Engineer: The target is a J domain-containing protein from Bilateria.

Target sequence: MERAQRLSKASTRRDYFKILGLTRGANKKDVLKAYRKLAAEYHPDRFTSEAEKREAEKKFIDITAAKEVLTDQGTSKMANI

Starting antibody Fv: VH: EVQLVESGGGLVQPGGSLRLSCAASGFTSSNEWMHWVRQAPGKGLEWVARIRPSDGLTNYADSVKGRFTISADTSKNTAYLQMNSLRAEDTAVYYCARTDWDKTDGAILYWGQGTLVTVSS VL: DIQMTQSPSSLSASVGDRVTITCRASQDVSFWLAWYQQKPGKAPKLLIYSADRLQSGVPSRFSGSGSGTDFTLTISSLQPEDFATYYCQQVLRSPLTFGQGTKVEIK

Folding the sequences together gives this model.
Amino acid sequence: MERAQRLSKASTRRDYFKILGLTRGANKKDVLKAYRKLAAEYHPDRFTSEAEKREAEKKFIDITAAKEVLTDQGTSKMANI
Amino acid sequence: EVQLVESGGGLVQPGGSLRLSCAASGFTSSNEWMHWVRQAPGKGLEWVARIRPSDGLTNYADSVKGRFTISADTSKNTAYLQMNSLRAEDTAVYYCARTDWDKTDGAILYWGQGTLVTVSS
Amino acid sequence: DIQMTQSPSSLSASVGDRVTITCRASQDVSFWLAWYQQKPGKAPKLLIYSADRLQSGVPSRFSGSGSGTDFTLTISSLQPEDFATYYCQQVLRSPLTFGQGTKVEIK
Repeated sequence: MERAQRLSKASTRRDYFKILGLTRGANKKDVLKAYRKLAAEYHPDRFTSEAEKREAEKKFIDITAAKEVLTDQGTSKMANI
Repeated sequence: EVQLVESGGGLVQPGGSLRLSCAASGFTSSNEWMHWVRQAPGKGLEWVARIRPSDGLTNYADSVKGRFTISADTSKNTAYLQMNSLRAEDTAVYYCARTDWDKTDGAILYWGQGTLVTVSS
Repeated sequence: DIQMTQSPSSLSASVGDRVTITCRASQDVSFWLAWYQQKPGKAPKLLIYSADRLQSGVPSRFSGSGSGTDFTLTISSLQPEDFATYYCQQVLRSPLTFGQGTKVEIK
């Protein structure tokens, strides 16, 4: 149970760096910078087509989750699981 | 120059209806959001509704949902707020406002002068 | 809905003072936070967008900081024309809620 959760957390963390277009060595400043750029690009309010809005919403959720985990806000919550 | 001019405010009885207009000029695109923001006398700002005229998407504050309808006529560069079932607490100055996403990342940049709506017996 | 809480509700200050106004969101709004100035009888005016970016034409004595849930507007040296009411607004998602406002008065 605990070993499987640790491996799942490690795999999820690497995916979050990839979502932000970063390598795993990126620091918190790099994470926040990448997030601001991507978040401004994919905010759903910028898109008029319903298909584009849905796609932008999915990306926006993913980049937001990545930022929360990689800046210790989400990491603290995930560590408690 | 970008200008927003509200009109249609006035005195109305509770339960009555009123339609506000916001004439926009100086814009080249209908892809930006038009907003209504109100301010009761001596009180703070309250976001009311928004529309993106290019695709007609709308959102409303819970306090007005079902009573107010925001709409737009792109051929006239005009947004409207139809206010039905008016209550005393709807008494406010109503501002029309607009975004410019490339300049301010979704923050409201342009504001009209406001039009006063008074709901009173 | 995301509630925005400003502090203080009002303050008195002298010309030249450093003034700090805070805004707290009930949920994470990242950097999607704007600050507006409003003078009596006038429409609001955008000061800061994206939490810390100064709007064109706004004096450099105004600055914004913060992200997530806690945000600050700072006026480094208060001027006579800065006596006004200040509002924060989250612009992440609808309803695009405002804080209740902070009135800055001359001491």

Analyst: Every structure and outcome here is a computed prediction, with nothing measured in a lab.

Engineer: Numbering sequentially along each chain, with H: and L: marking the binder's heavy and light chains, the first trial swaps L to I at position H:57. What happens?

Analyst: H:L57, in CDR-H2, only grazes target K53. The predicted effect is neutral, so the starting design remains the incumbent. Isoleucine grazes the same lysine, and branching probably matters little with so slight a contact.

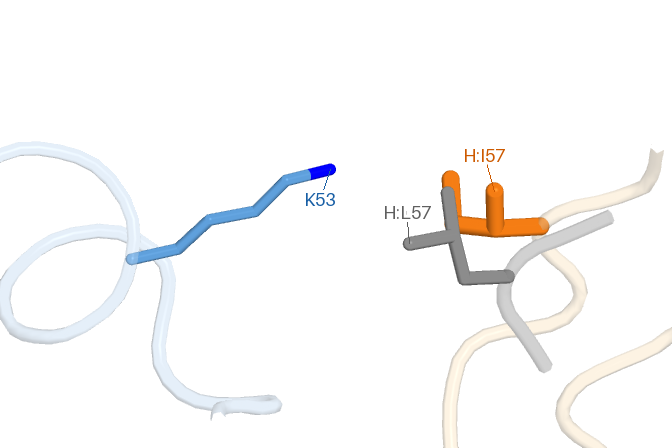
L to I at H:57 beside target K53, with the old side chain gray, the new one orange and target residues blue. In every panel, a dashed line is a polar contact in that particular model; some don't hold up in repeat predictions, and the text doesn't count them.

Engineer: What about S to A at position L:30, in CDR-L1?

Analyst: L:S30 rests against target Y35 and hydrogen-bonds to it. The variant scores about level with the incumbent and is not kept. Alanine holds the packing without the hydrogen bond, which suggests the hydroxyl is dispensable.

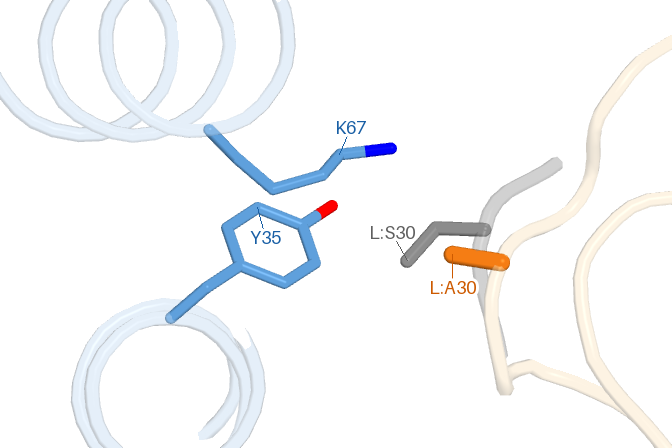
S to A at L:30, with target Y35 and K67.

Engineer: And N to S at position H:31?

Analyst: H:N31, in CDR-H1, just brushes target T48. The calculation has no real preference, so asparagine stays. Serine also brushes T48, and H:S54 now settles against that threonine, apparently adding little.

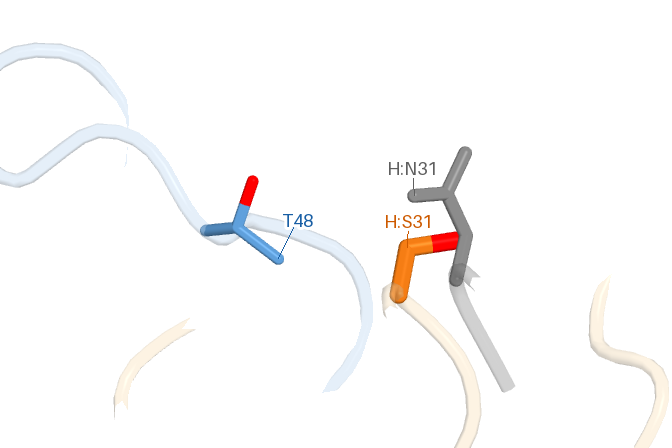
N to S at H:31, near target T48.

Engineer: How does R to F at position H:52 fare?

Analyst: H:R52, in CDR-H2, hydrogen-bonds to the backbone of target D45 and F47, lies against T48 and sits near the like charge of K53. The swap is disfavored by the calculation and dropped. The variant has no reliable pose, so its contacts are unknown. A rigid, nonpolar ring may be a poor match for this polar stretch.

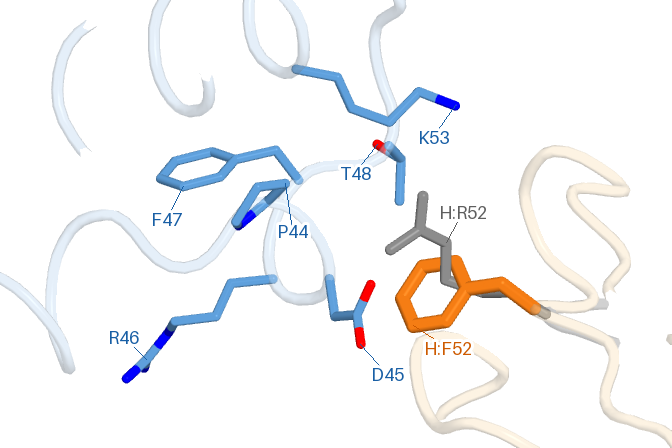
R to F at H:52, laid onto the earlier design's pose, with target D45, F47, T48 and K53.

Engineer: In the light chain, what does D to G at position L:52 do?

Analyst: L:D52, in CDR-L2, forms a salt bridge with R36 on a target helix. The variant is a poorer predicted binder, so aspartate stays. Its placement is uncertain, but glycine has no side chain to pair with arginine, which is a likely cost.

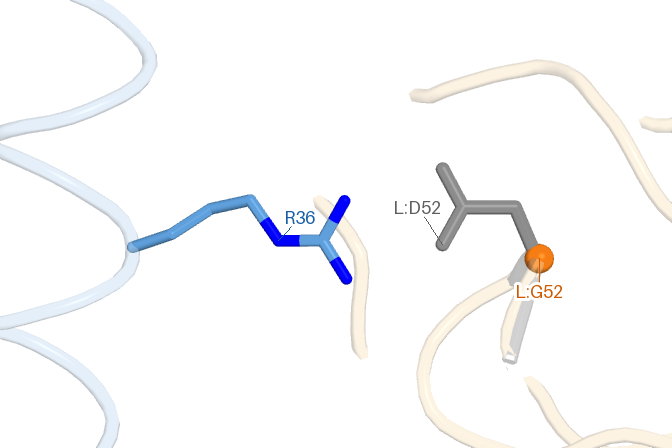
D to G at L:52, laid onto the earlier design's pose, with target R36.

Engineer: What comes of R to D at position H:50?

Analyst: H:R50, in CDR-H2, makes a salt bridge with target D45. The predicted effect is strongly negative, and the incumbent stands. No dependable pose emerges. Presumably, putting an acid opposite another acid turns attraction into repulsion.

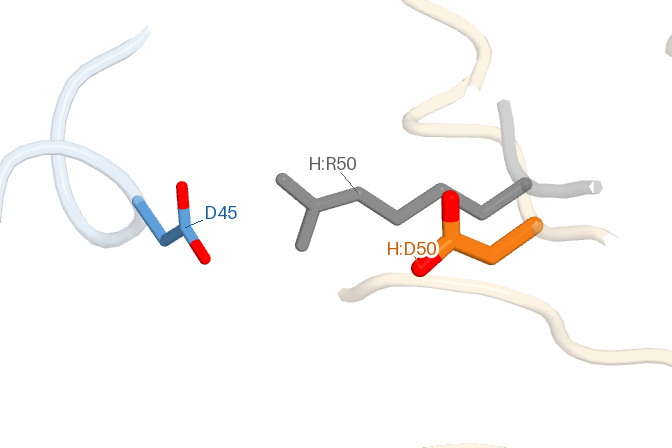
R to D at H:50, with target D45.

Engineer: And S to N at position H:54, in the same loop?

Analyst: In the incumbent, H:S54 hardly reaches target T48. Predicted binding is about unchanged, and the swap is not carried forward. Asparagine both packs against T48 and hydrogen-bonds to it. A new bond on a target loop may only repay the cost of displacing water.

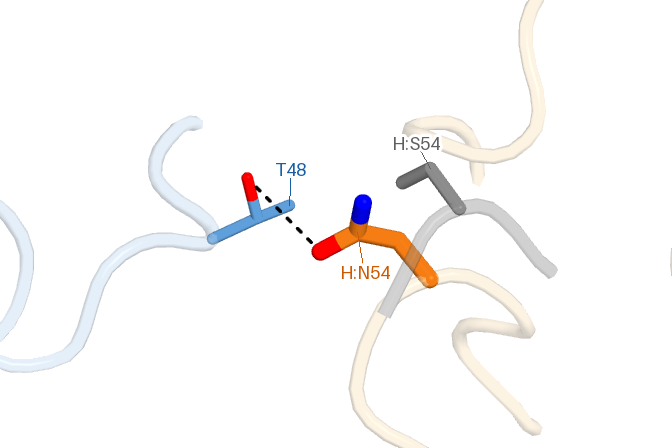
S to N at H:54, beside target T48.

Engineer: How about D to E at position L:52?

Analyst: L:D52 is the salt-bridge partner of target R36. Glutamate scores below the incumbent and is set aside. There is no trustworthy pose to inspect, but since the charge is preserved, the extra methylene may put the carboxylate in a less useful place.

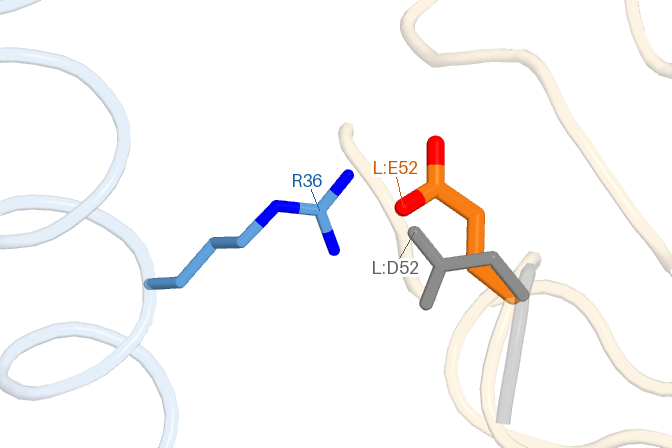
D to E at L:52, with target R36.

Engineer: What happens with W to F at position L:32?

Analyst: L:W32, in CDR-L1, lies against target A39, A40, H43 and F60. The variant is predicted to bind more tightly and becomes the incumbent. Phenylalanine touches the same residues, while elsewhere H:D105 meets target A40, L:L92 meets target A79 and L:R93 meets target N80. The smaller ring may cover this largely nonpolar patch while letting neighboring loops move closer.

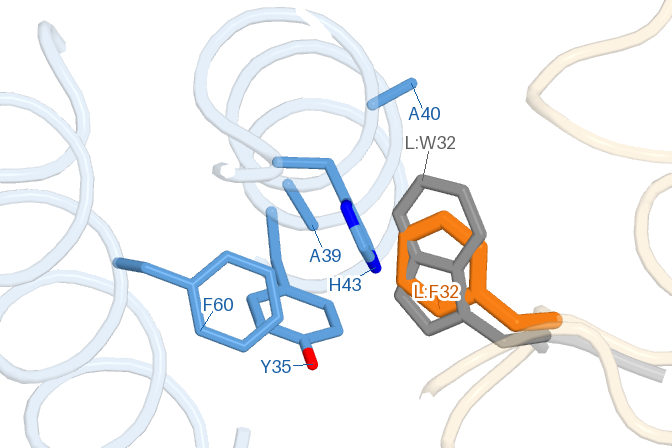
W to F at L:32, among target Y35, A39, A40, H43 and F60.

Engineer: On that background, what does D to Q at position L:52 give?

Analyst: L:D52 still pairs with target R36. The predicted effect is negative, so the swap is discarded. Glutamine lies against R36 and hydrogen-bonds to it, but L:L92 and L:R93 lose their packing with target A79 and N80. A neutral hydrogen bond seems an incomplete substitute for aspartate's salt bridge.

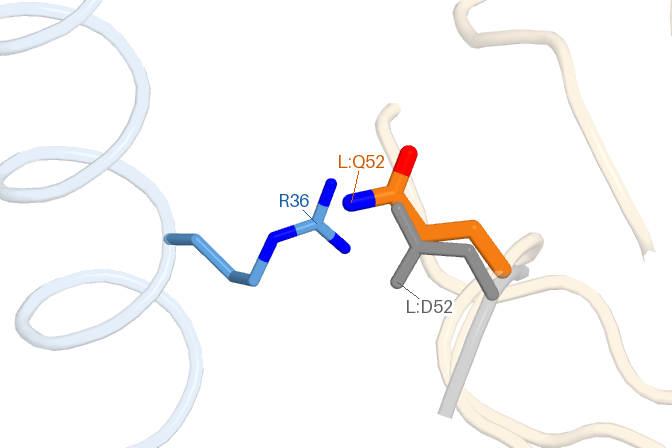
D to Q at L:52, with target R36.

Engineer: And R to K at position L:93, in CDR-L3?

Analyst: L:R93 hydrogen-bonds to the backbone of target N80 and rests against N80 and I81, at the target's C-terminal end. Lysine is favored by the calculation and joins L:F32 in the incumbent. Yet it makes no consistent target contact in this prediction, and the only addition elsewhere is H:R52 approaching the like charge of target K53. The contacts don't explain the gain.

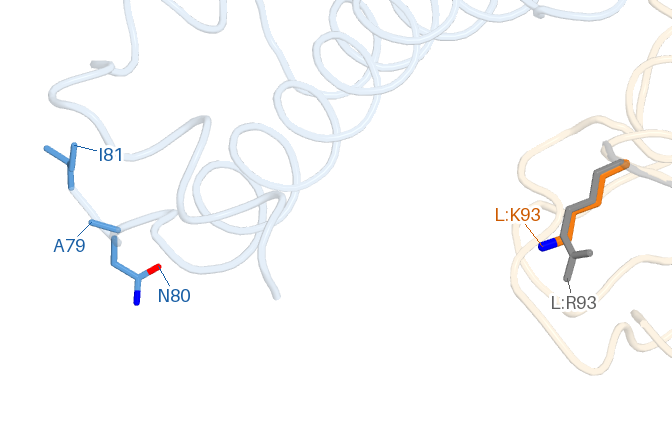
R to K at L:93, with target A79, N80 and I81.

Engineer: What is the effect of D to S at position L:52?

Analyst: The bridge from L:D52 to target R36 is present in this incumbent too. The variant scores far below it and is dropped. Serine scarcely reaches R36. Meanwhile L:L92 gains contact with target F60, and L:D28 comes near the like charge of target E68. Taken together, the swaps at L:52 suggest that both aspartate's charge and its length matter.

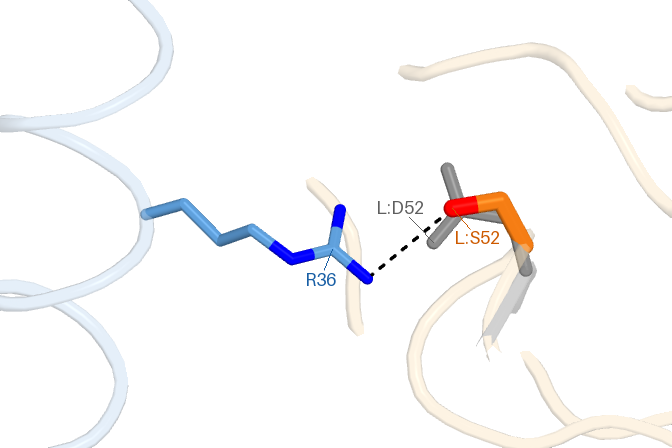
D to S at L:52, with target R36.

Engineer: How does S to K at position L:30 come out?

Analyst: L:S30 hydrogen-bonds to target Y35. The variant is predicted to bind much more weakly, so serine stays. Lysine only skims target Y35 and T64, though the backbone of L:V91 gains a hydrogen bond to target H43. Because alanine is tolerated here, lysine's size or charge is a likelier cause than the missing hydroxyl.

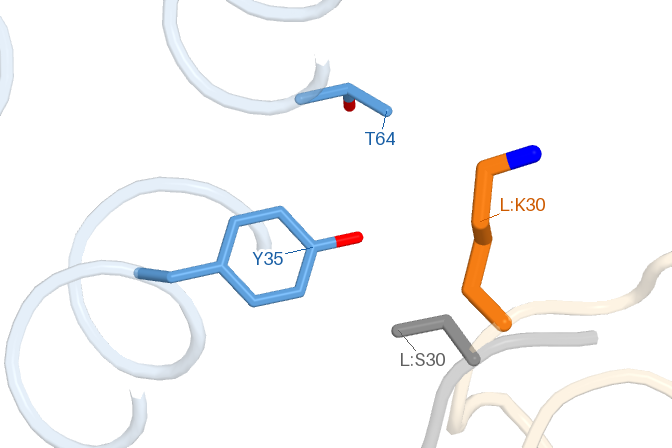
S to K at L:30, near target Y35 and T64.

Engineer: Next door, what about F to D at position L:31?

Analyst: L:F31 lies across Y35, R36 and A39 on a target helix. The calculation strongly disfavors the swap, and it is not kept. The variant cannot be placed with confidence. A small, charged group probably cannot replace the broad ring covering that helix face, and would be costly to bury.

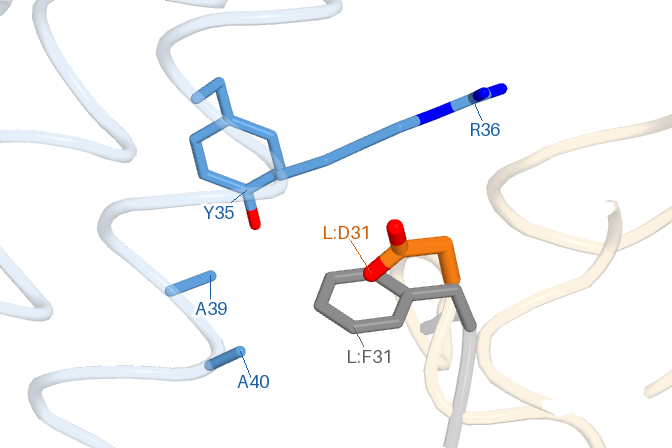
F to D at L:31, with target Y35, R36, A39 and A40.

Engineer: What does R to N at position H:52 do?

Analyst: H:R52 still bonds to the backbone of target D45 and F47 and touches T48, with target K53 close by. The variant is a better predicted binder and becomes the incumbent. Asparagine only brushes D45 and T48, while H:S54 comes to rest on T48. Removing a positive charge near K53 may outweigh the lost hydrogen bonds. Phenylalanine also removes that charge and is disfavored, so being small and polar probably matters too.

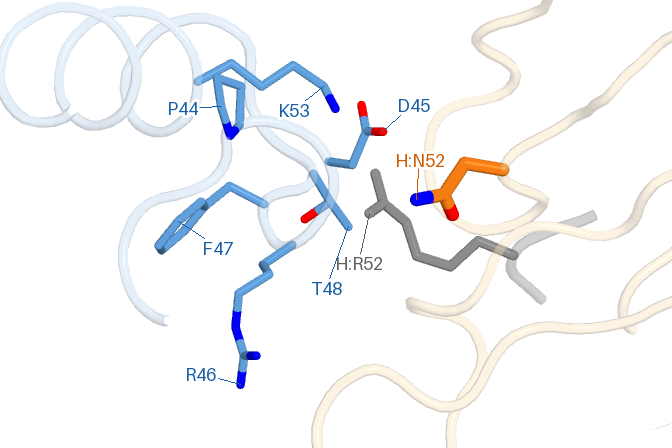
R to N at H:52, with target D45, F47, T48 and K53.

Engineer: And F to R at position L:32?

Analyst: L:F32 now sits against target A39, H43 and F60. Arginine scores far below the incumbent, which keeps phenylalanine. The prediction settles on no clear pose. A flexible, charged side chain likely suits this mostly nonpolar patch much less than either aromatic ring does.

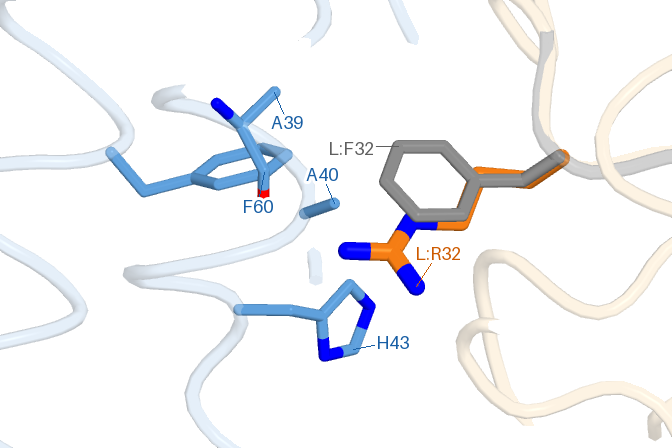
F to R at L:32, laid onto the earlier design's pose, with target A39, A40, H43 and F60.

Engineer: What happens with W to P at position H:33?

Analyst: H:W33, in CDR-H1, presses against target D45 and hydrogen-bonds to its backbone. The variant is a much poorer predicted binder and is set aside. Proline makes only glancing contact with D45. It lacks the indole's broad surface and hydrogen-bond donor, which probably explains the loss, and it may also distort the loop.

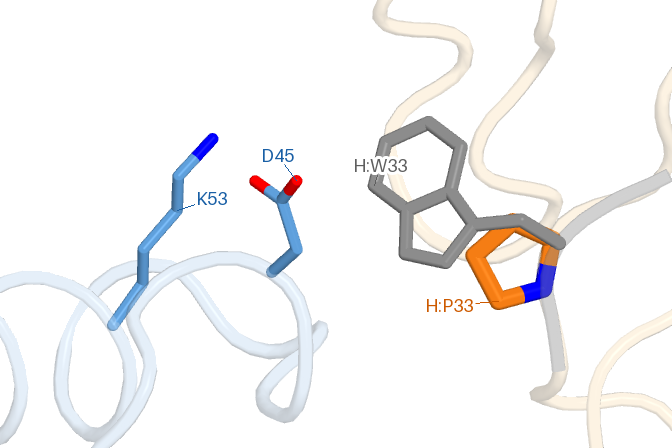
W to P at H:33, with target D45 and K53.

Engineer: Which design is best overall?

Analyst: The one carrying W to F at position L:32, R to K at position L:93 and R to N at position H:52. It scores far above the start, and its interface is confidently predicted.

Its sequence is: VH: EVQLVESGGGLVQPGGSLRLSCAASGFTSSNEWMHWVRQAPGKGLEWVARINPSDGLTNYADSVKGRFTISADTSKNTAYLQMNSLRAEDTAVYYCARTDWDKTDGAILYWGQGTLVTVSS VL: DIQMTQSPSSLSASVGDRVTITCRASQDVSFFLAWYQQKPGKAPKLLIYSADRLQSGVPSRFSGSGSGTDFTLTISSLQPEDFATYYCQQVLKSPLTFGQGTKVEIK

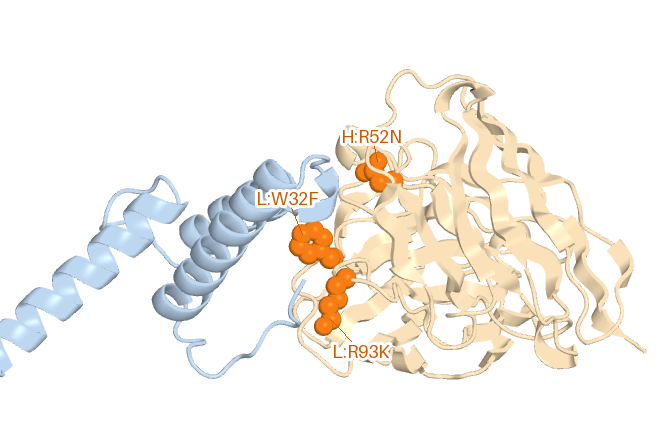
The whole final complex, with the target pale blue, the binder pale orange and the side chains that differ from the start as orange spheres.

Engineer: So what does this target want from a binder?

Analyst: The predictions favor aromatic packing flanked by matched charges. On the light chain, that means phenylalanine at L:31 over target Y35, R36 and A39, another at L:32 against target A39, H43 and F60, and specifically aspartate at L:52 for target R36. A small residue, serine or alanine, suits L:30. On the heavy chain, they favor H:R50 and H:W33 holding target D45, with a compact, neutral, polar residue at H:52.

Lysine is preferred to arginine at L:93. In the final model it does touch target A79, N80 and I81, though that doesn't establish why it helps. That model also has H:W101 against target H43, D45 and R46, and salt bridges from H:D102 to target R46 and from H:D55 to target K53, but no trial tests those positions.

The calculation is indifferent to the conservative swaps at H:31, H:54 and H:57. It argues against charges in place of the light-chain rings, lysine at L:30, phenylalanine at H:52, proline at H:33, a reversed charge at H:50, and giving up aspartate at L:52, even for glutamate.